# Side-chain changes in a minibinder against endoribonuclease YbeY

The starting design was a 68-residue minibinder with two strands and four helices, modelled with each strand paired to a strand of its target, the endoribonuclease YbeY from Pediococcus pentosaceus. All structures and shifts in binding described here were predicted by computation, and none was measured.

Target sequence: MDIQTFDHTKEENPKNLELITDILEFAGNYLHLDEETEISVTLMHNDEIHQINKEYRNVDRPTDVISFAINDADEDIIMDPEMAEEIPANIGDLMISVDKVAEQAEFLGHSYERELGFLCVHGFLHLNGYDHMEKEDQEKMFPLQKEIMNAYGLKR

Starting design: RRRHVDEPPLGGLTVLELLVRRRLRRRGTSSPRLARAIARRLRRMKVYVYNFEEAVGEVGPPQAAGWD

Backbone model:
């Protein structure tokens, strides 16, 4: 995969930026995605993700991860001849609150790294068309998410 | 391939504007025609929000209990 990370907090440990890249590359290989498949992850504080959640959901509070999925975007782009040669597949973008990662890791009793990895994989599966609104969807998505997390091997 | 990219916080930009800029920067171009095509496609994106505090029930990991 071609993975970009952005740290709007300017405070995230470089080791954790590499973790994001490593786990998403692993997850992409696990699903046999094209090597040139594009994705981005943006780290931000609660105030920034709050603004985004209000803009897109009209919900006046922060959240932990927002996924912007472009499931069919590549087909439209490929149909434009000028763009078809220069634009690889892009599955979308993840926005993650580092404040929520820290809070949830503490509440659950795992490492910050484990919680960060979890939110990355969760958002990644949404970008690949998995959902959990229905029980039937949950029965596909959640076991796969657990399988990927266990196979990658993040410790508490 | 580029892994980490410096970028300021969103500020006054919408998410759509940010994502269009990112796509153009990634391709090394400022084409207005390409920007409009990217924007048209991005307006159709699906938005998923996960909220740990709202995820309650017998569903696995998002329900706070299921990482181990």
């Amino acid at each position: 995969m071609d993975i970009q990370t952005f740290d709007h907090t300017k405070e995230e440990n470089p080791k954790n930026l590499e973790l994001i890249t490593d786990i998403l590359e692993f997850a992409g290989n696990y699903l046999h995605l094209d090597e040139e498949t594009e994705i981005s992850v943006t780290l931000m504080h609660n105030d920034e993700i709050h603004q985004i959640n209000k803009e897109y959901r009209n919900v006046d509070r922060p959240t932990d991860v927002i996924s912007f999925a472009i499931n069919d975007a590549d087909e439209d782009i490929i149909m434009d001849p000028e763009m078809a040669e220069e634009i690889p597949a892009n599955i979308g973008d993840l926005m993650i609150s580092v404040d929520k990662v820290a809070e949830q890791a503490e509440f659950l009793g795992h490492s910050y790294e484990r919680e960060l990895g979890f939110l990355c994989v969760h958002g990644f599966l949404h970008l690949n068309g998995y959902d959990h609104m229905e029980k039937e969807d949950q029965e596909k998505m959640f076991p796969l998410q657990k399988e990927i997390m266990n196979a990658y091997g993040l410790k508490r | 391939r580029r892994r980490h990219v410096d970028e300021p916080p969103l500020g006054g930009l919408t998410v759509l504007e940010l994502l269009v800029r990112r796509r153009l920067r990634r391709r090394g171009t400022s084409s207005p025609r390409l920007a409009r095509a990217i924007a048209r496609r991005l307006r159709r994106m699906k938005v998923y929000v996960y909220n740990f505090e709202e995820a309650v029930g017998e569903v696995g990991p998002p329900q706070a209990a299921g990482w181990d």

The binder's first strand ran alongside target Thr5, and its second followed target Val65 to Ala69. The first helix presented Arg22, Arg23 and Arg26 to a polar, acidic surface that included target Glu38, Ser40, Thr42 and Asp93. The second helix lay near target Met83, while the last two reached toward target Phe107, Leu108 and Phe118.

Mutant 1. R23Y, in the first helix, gave a far lower predicted affinity. Arg23 had formed a salt bridge with target Asp93 and a hydrogen bond with target Asn90. With tyrosine there, the binder could not be placed reliably, so its new contacts were unknown. A neutral aromatic ring cannot replace a charge pair, which suggested that the arginine helped anchor this helix. The starting design remained the parent sequence, the best so far and the basis for further changes.

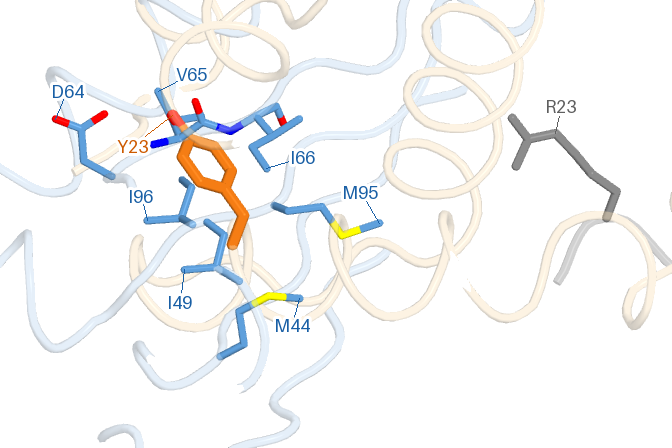
R23Y laid onto the earlier design's pose, with the old side chain gray, the new one orange and target residues blue, including Asp64, Val65, Ile66 and Met95. Throughout, dashed lines are the polar contacts of just the one model drawn; some don't hold up in repeat predictions, and the text doesn't count them.

Mutant 2. With H4V, in the first strand, predicted affinity was about the same. His4 had hydrogen-bonded to target Thr5 and rested against target Phe6, Asp7 and Leu17, of which valine kept only Leu17. Elsewhere, binder Asp6 gained a salt bridge to target Lys10, and binder Trp67 lost touch with target Leu108. The new charge pair and valine's preference for strands may have offset the losses. His4 was retained.

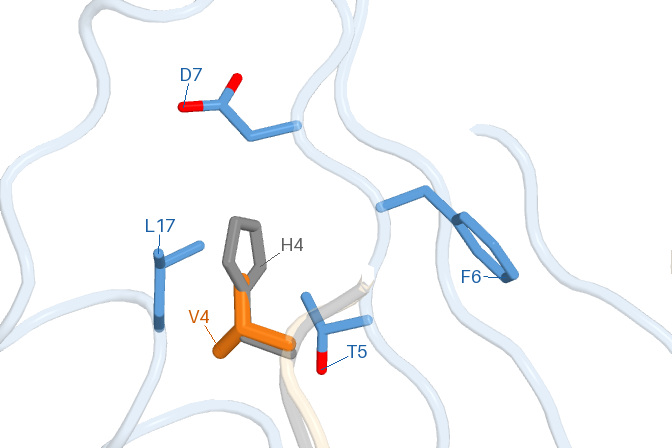
H4V beside target Thr5, Phe6, Asp7 and Leu17.

Mutant 3. K46Q, in the second strand, was expected neither to help nor to hurt. Lysine and glutamine made the same main-chain hydrogen bond with target Ala69, and binder Pro62 picked up a contact with target Leu108. Strand pairing works through the backbone, which probably explained why the charge was dispensable. The change was not carried forward.

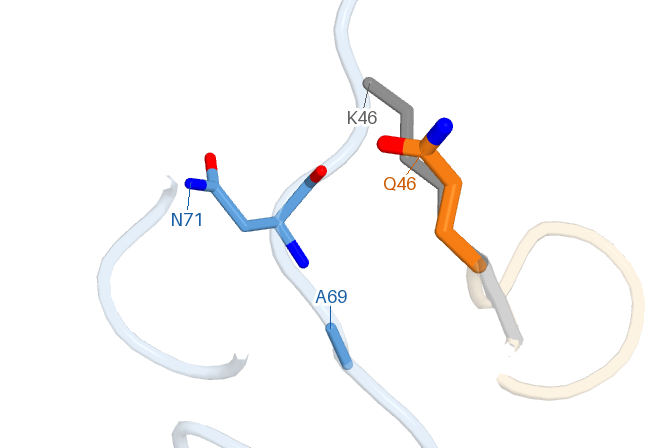
K46Q with target Ala69 and Asn71.

Mutant 4. Predicted affinity held roughly level with R41N, in the second helix. Arg41 had only grazed target Ile70 and Asp72. The shorter asparagine settled against target Ile70 and Ile77 and hydrogen-bonded to Asp72. These closer contacts brought no clear benefit, perhaps because a polar bond on a target loop has to compete with water. The parent sequence kept Arg41.

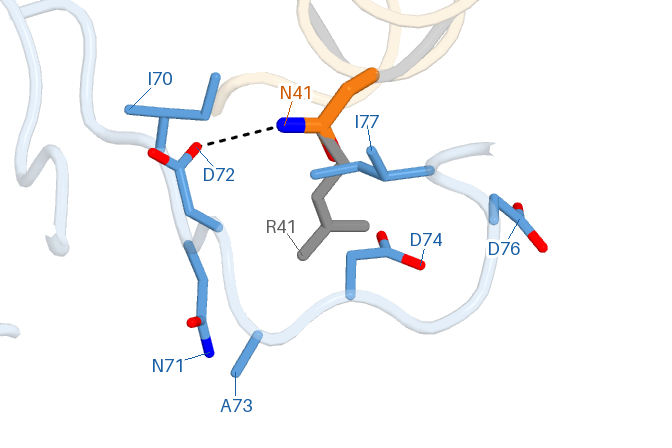
R41N near the target loop that includes Ile70, Asp72 and Ile77.

Mutant 5. G66A, in the fourth helix, was expected to help. Gly66 had made only a glancing contact with target Lys146, and alanine had no steady partner. Elsewhere, binder Leu16 gained a backbone hydrogen bond to target Tyr56 and binder Leu34 met target Glu82, while the second strand lost some contacts with target Thr63 and Val65. This mixed exchange did not explain the gain. Alanine favors a helix more than glycine does, so it may have steadied the binder's own fold. This mutant became the parent sequence.

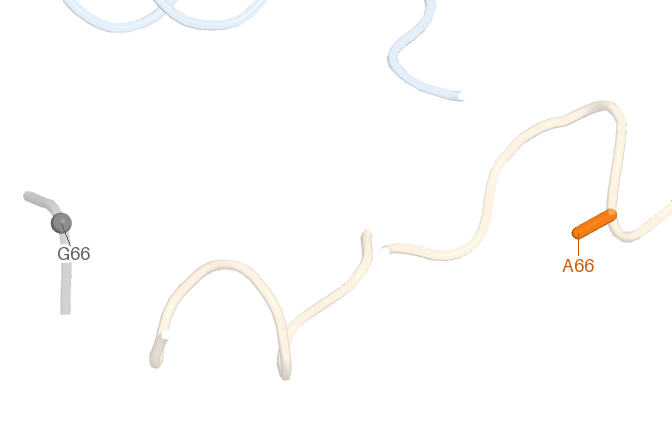
G66A, with the old binder laid onto the new pose and no target residue close enough to draw.

Mutant 6. Predicted affinity was higher with D68H, at the binder's C-terminus. Asp68 had paired with target Arg156 in the starting design but had no stable contact in the parent sequence. Histidine lay against target Leu108 and Phe118, hydrogen-bonded to target Glu115 and made a backbone hydrogen bond with target Arg114. A ring with polar nitrogens seemed well suited to a hydrophobic patch bordered by an acid. Distant contacts also shifted: binder Val49 and Tyr50 regained target Thr63, for example, and binder Arg1 lost a salt bridge to target Asp2. The parent sequence now carried G66A+D68H.

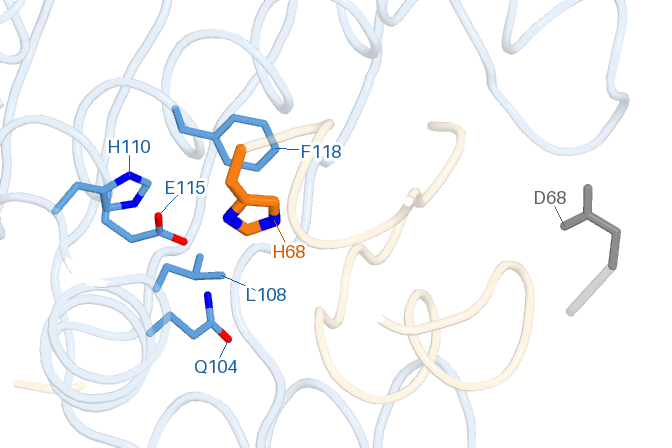
D68H, with the old binder laid onto the new pose, among target Gln104, Leu108, His110, Glu115 and Phe118.

Mutant 7. H68Y, at the same terminal position, was expected to hurt. Tyrosine kept the contacts with target Leu108, Phe118 and Arg114 and added target His110, but it lost the hydrogen bond to target Glu115. Other contacts rearranged, with binder Tyr50 and Asn51 losing hydrogen bonds to target Asp64 and Thr63, respectively, and binder Glu53 gaining a salt bridge to target Lys100. The larger ring apparently could not make up for histidine's polar fit, although the shifts elsewhere may have contributed. His68 stayed.

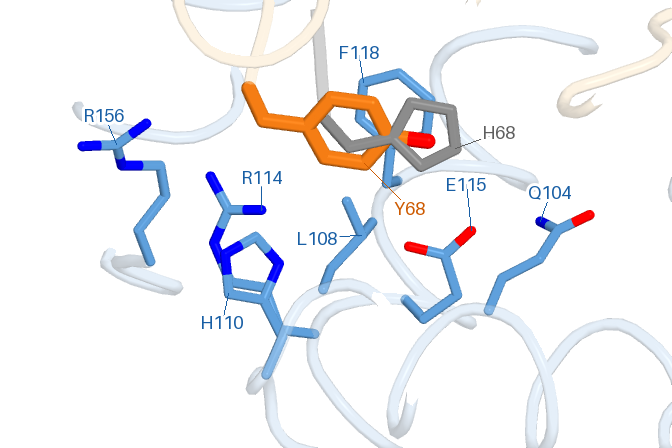
H68Y with target residues including Leu108, His110, Arg114, Glu115 and Phe118.

Mutant 8. P61L, in the fourth helix, led to higher predicted affinity. Pro61 had made no lasting contact, whereas leucine reached the ring of target Phe107, and the rest of the interface was unchanged. Covering that aromatic surface with a nonpolar side chain was the likely source of the gain, though removing proline might also have affected the helix. The parent sequence became P61L+G66A+D68H.

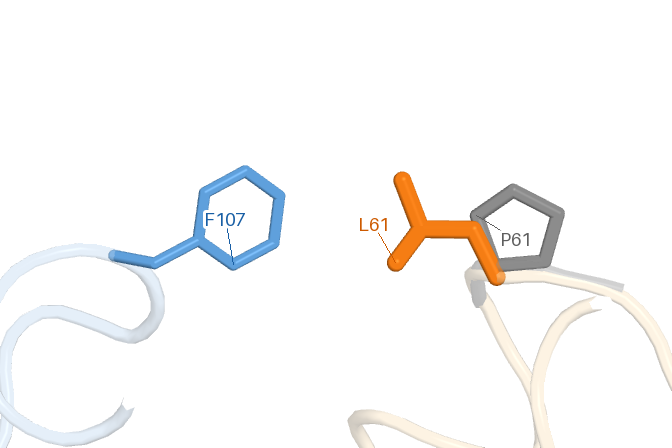
P61L next to target Phe107.

Mutant 9. P8E, in the loop after the first strand, made little difference to predicted affinity. Glutamate preserved proline's backbone hydrogen bond with target His8 and added a salt bridge to target Lys10. Charge pairs between flexible side chains are often worth little, and any benefit may have been cancelled by a looser loop. The change was set aside.

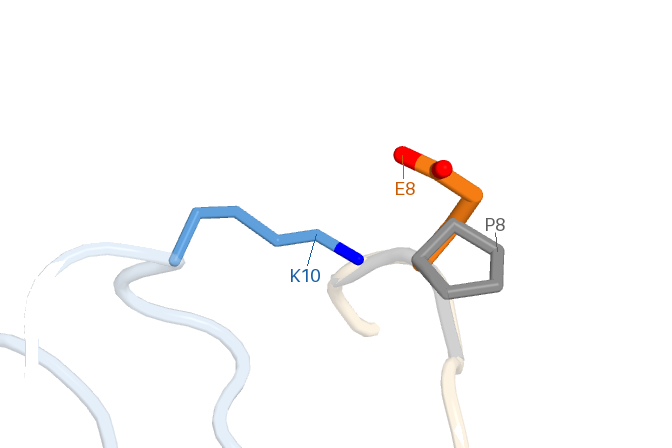
P8E next to target Lys10.

Mutant 10. For L34R, in the second helix, predicted affinity was essentially unchanged. Leu34 had leaned on target Glu82 and Met83. Arginine found no regular partner despite the acids nearby, and neighboring binder Arg33 lost its salt bridge to target Asp80. These contacts therefore appeared to contribute little. Leu34 remained in the parent sequence.

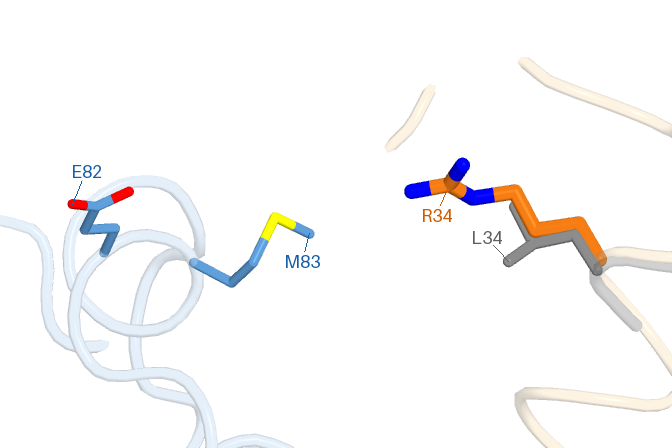
L34R with target Glu82 and Met83.

Mutant 11. R1N, at the start of the first strand, was expected to be about neutral. Arg1 had touched target Asp2 and paired through its backbone with target Ile3, and asparagine held neither contact. Meanwhile, binder Arg41 gained a salt bridge to target Asp72, and binder Arg44 met target Ile77. Either those gains compensated or the tip of the strand mattered little. The change was not kept.

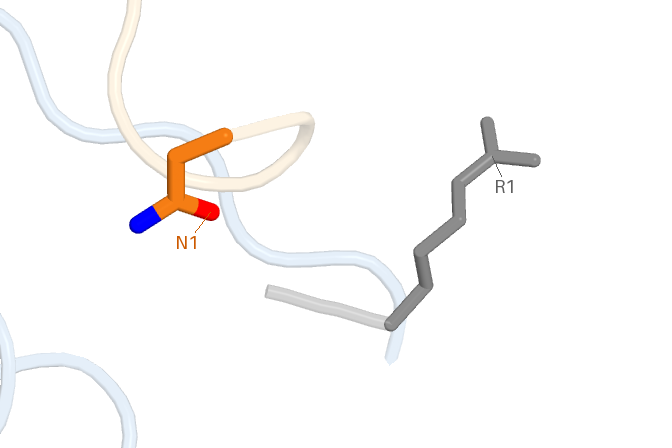
R1N, with the old binder laid onto the new pose and no target residue within drawing distance.

Mutant 12. R2N, one position along the strand, left predicted affinity close to that of the parent sequence. Arg2 had stretched to target Thr21 and Glu25 and formed a salt bridge with target Asp22. Asparagine gave up the bridge but still touched Thr21, and it hydrogen-bonded to Glu25 and to the backbone of target Ile3. This looked like an even trade of polar interactions, and Arg2 stayed.

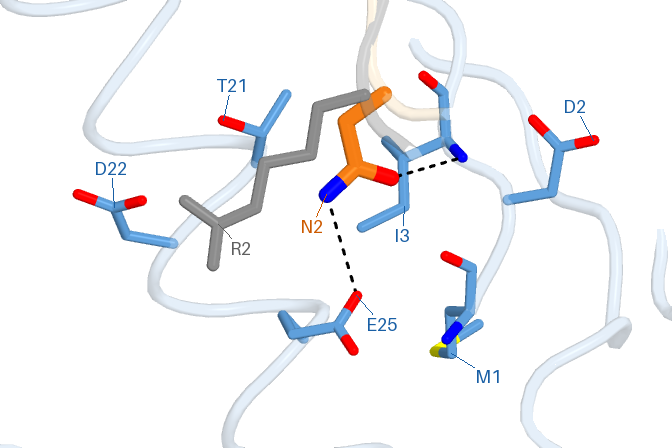
R2N among target residues including Ile3, Thr21, Asp22 and Glu25.

Mutant 13. No clear shift in predicted affinity followed R41L, in the second helix. In this parent sequence, Arg41 hydrogen-bonded to the backbone of target Ile70 and lay along target Ile77 and Met83. Leucine instead made nonpolar contacts with target Met83 and Ile87. Together with the asparagine result, this suggested a tolerant position where quite different side chains could each find partners. Arginine was retained.

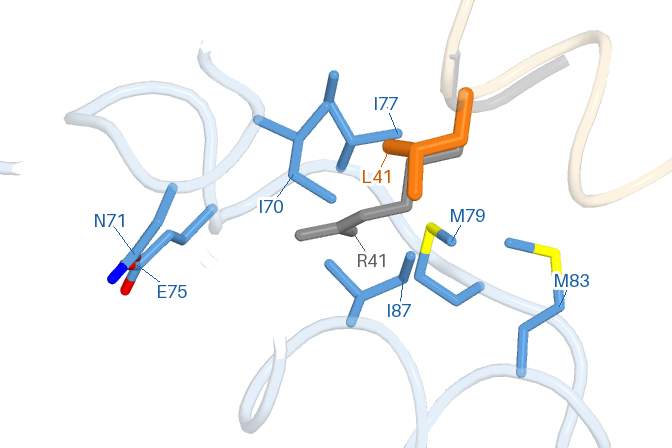
R41L with target residues including Ile70, Ile77, Met83 and Ile87.

Mutant 14. E54F, in the third helix, was expected to have little effect on binding. Glu54 had formed salt bridges with target Arg57 and Arg61, while phenylalanine engaged nothing consistently. Binder Leu16 gained a backbone hydrogen bond to target Tyr56. The bridges may have been too exposed to water to add much, or the new bond may have balanced their loss. The parent sequence was unchanged.

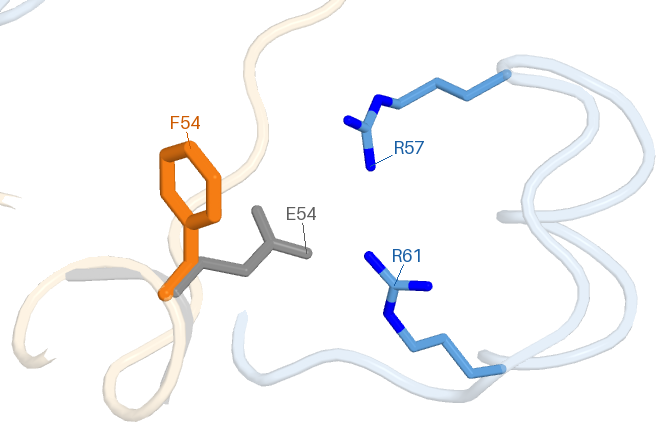
E54F beside target Arg57 and Arg61.

Mutant 15. Predicted affinity was much the same with R22K, in the first helix. Arg22 had rested on target Phe6 and hydrogen-bonded to target Ser40 and Thr42, and lysine kept all but the Ser40 bond. Binder Leu19 also met target Phe68, and binder Arg26 bonded to the backbone of target Ile39. Another long, positively charged hydrogen-bond donor seemed an adequate substitute, but it was not carried forward.

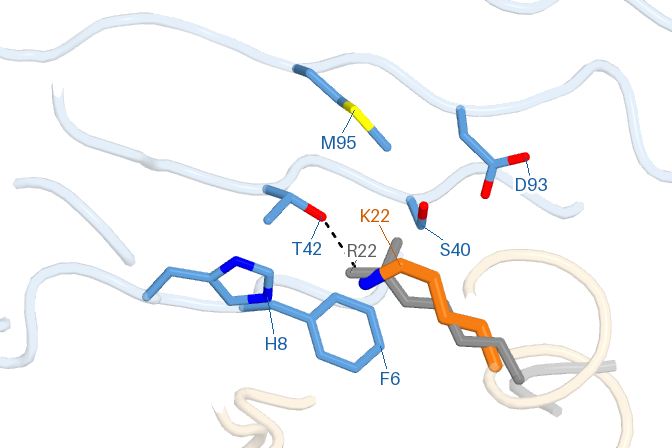
R22K with target residues including Phe6, Ser40, Thr42 and Asp93.

Mutant 16. R22E reversed the charge at that position, and predicted affinity was lower. Glutamate still touched target Phe6 but bonded to neither target Ser40 nor Thr42. Binder His4 also lost contact with target Phe6 and Asp7, as did binder Val5 with target Gln4. New contacts from binder Leu10 and Arg26 evidently did not compensate. Since lysine was tolerated, the likely causes were the missing hydrogen-bond donor and a negative charge near target Asp93. Arg22 was retained.

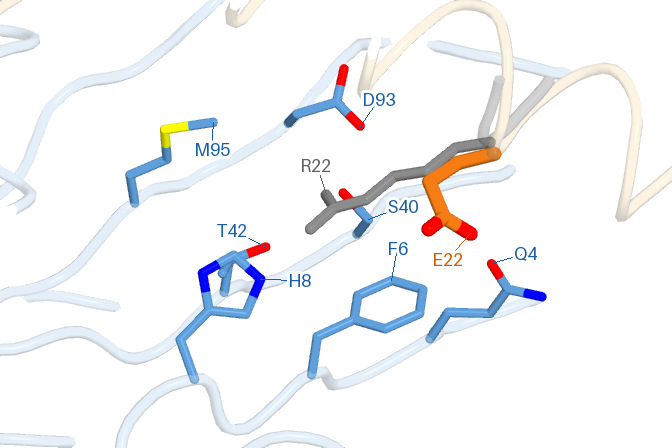
R22E with target residues including Gln4, Phe6, Ser40, Thr42 and Asp93.

The best design overall was P61L+G66A+D68H, from mutant 8. Its predicted affinity was far higher than that of the starting design, and its interface was modelled with confidence.

Final design: RRRHVDEPPLGGLTVLELLVRRRLRRRGTSSPRLARAIARRLRRMKVYVYNFEEAVGEVGLPQAAAWH

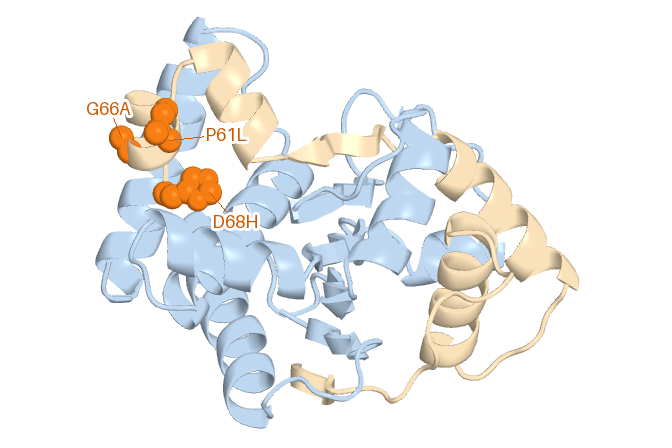
The whole final complex, with the target pale blue, the binder pale orange and the side chains that differ from the start as orange spheres.

Against this target, the predictions favored a binder built on backbone pairing along both strands, with a positively charged face on the first helix. Position 23 was best left as arginine, opposite target Asp93, although tyrosine was the only alternative tried. Position 22 accepted arginine or lysine as a donor to target Thr42. Nonpolar binder residues Val15, Met45 and Val47 covered target Tyr56 and Phe68, and the aromatic binder residues Tyr48, Tyr50 and Phe52 lay along the surface from target His126 to Phe107. None of these was varied, so their importance was inferred from the structure alone.

The predicted gains all came near the binder's C-terminus: a nonpolar leucine at 61 against target Phe107, a helix-forming alanine at 66, and a histidine at 68 that could both cover target Leu108 and Phe118 and bond to target Glu115. Binder positions 1, 2, 4, 8, 34, 41, 46 and 54 tolerated the changes tried, and adding or removing peripheral salt bridges made little predicted difference. The predictions argued against tyrosine at 23 most strongly, and also against an acidic side chain at 22 and tyrosine in place of histidine at 68.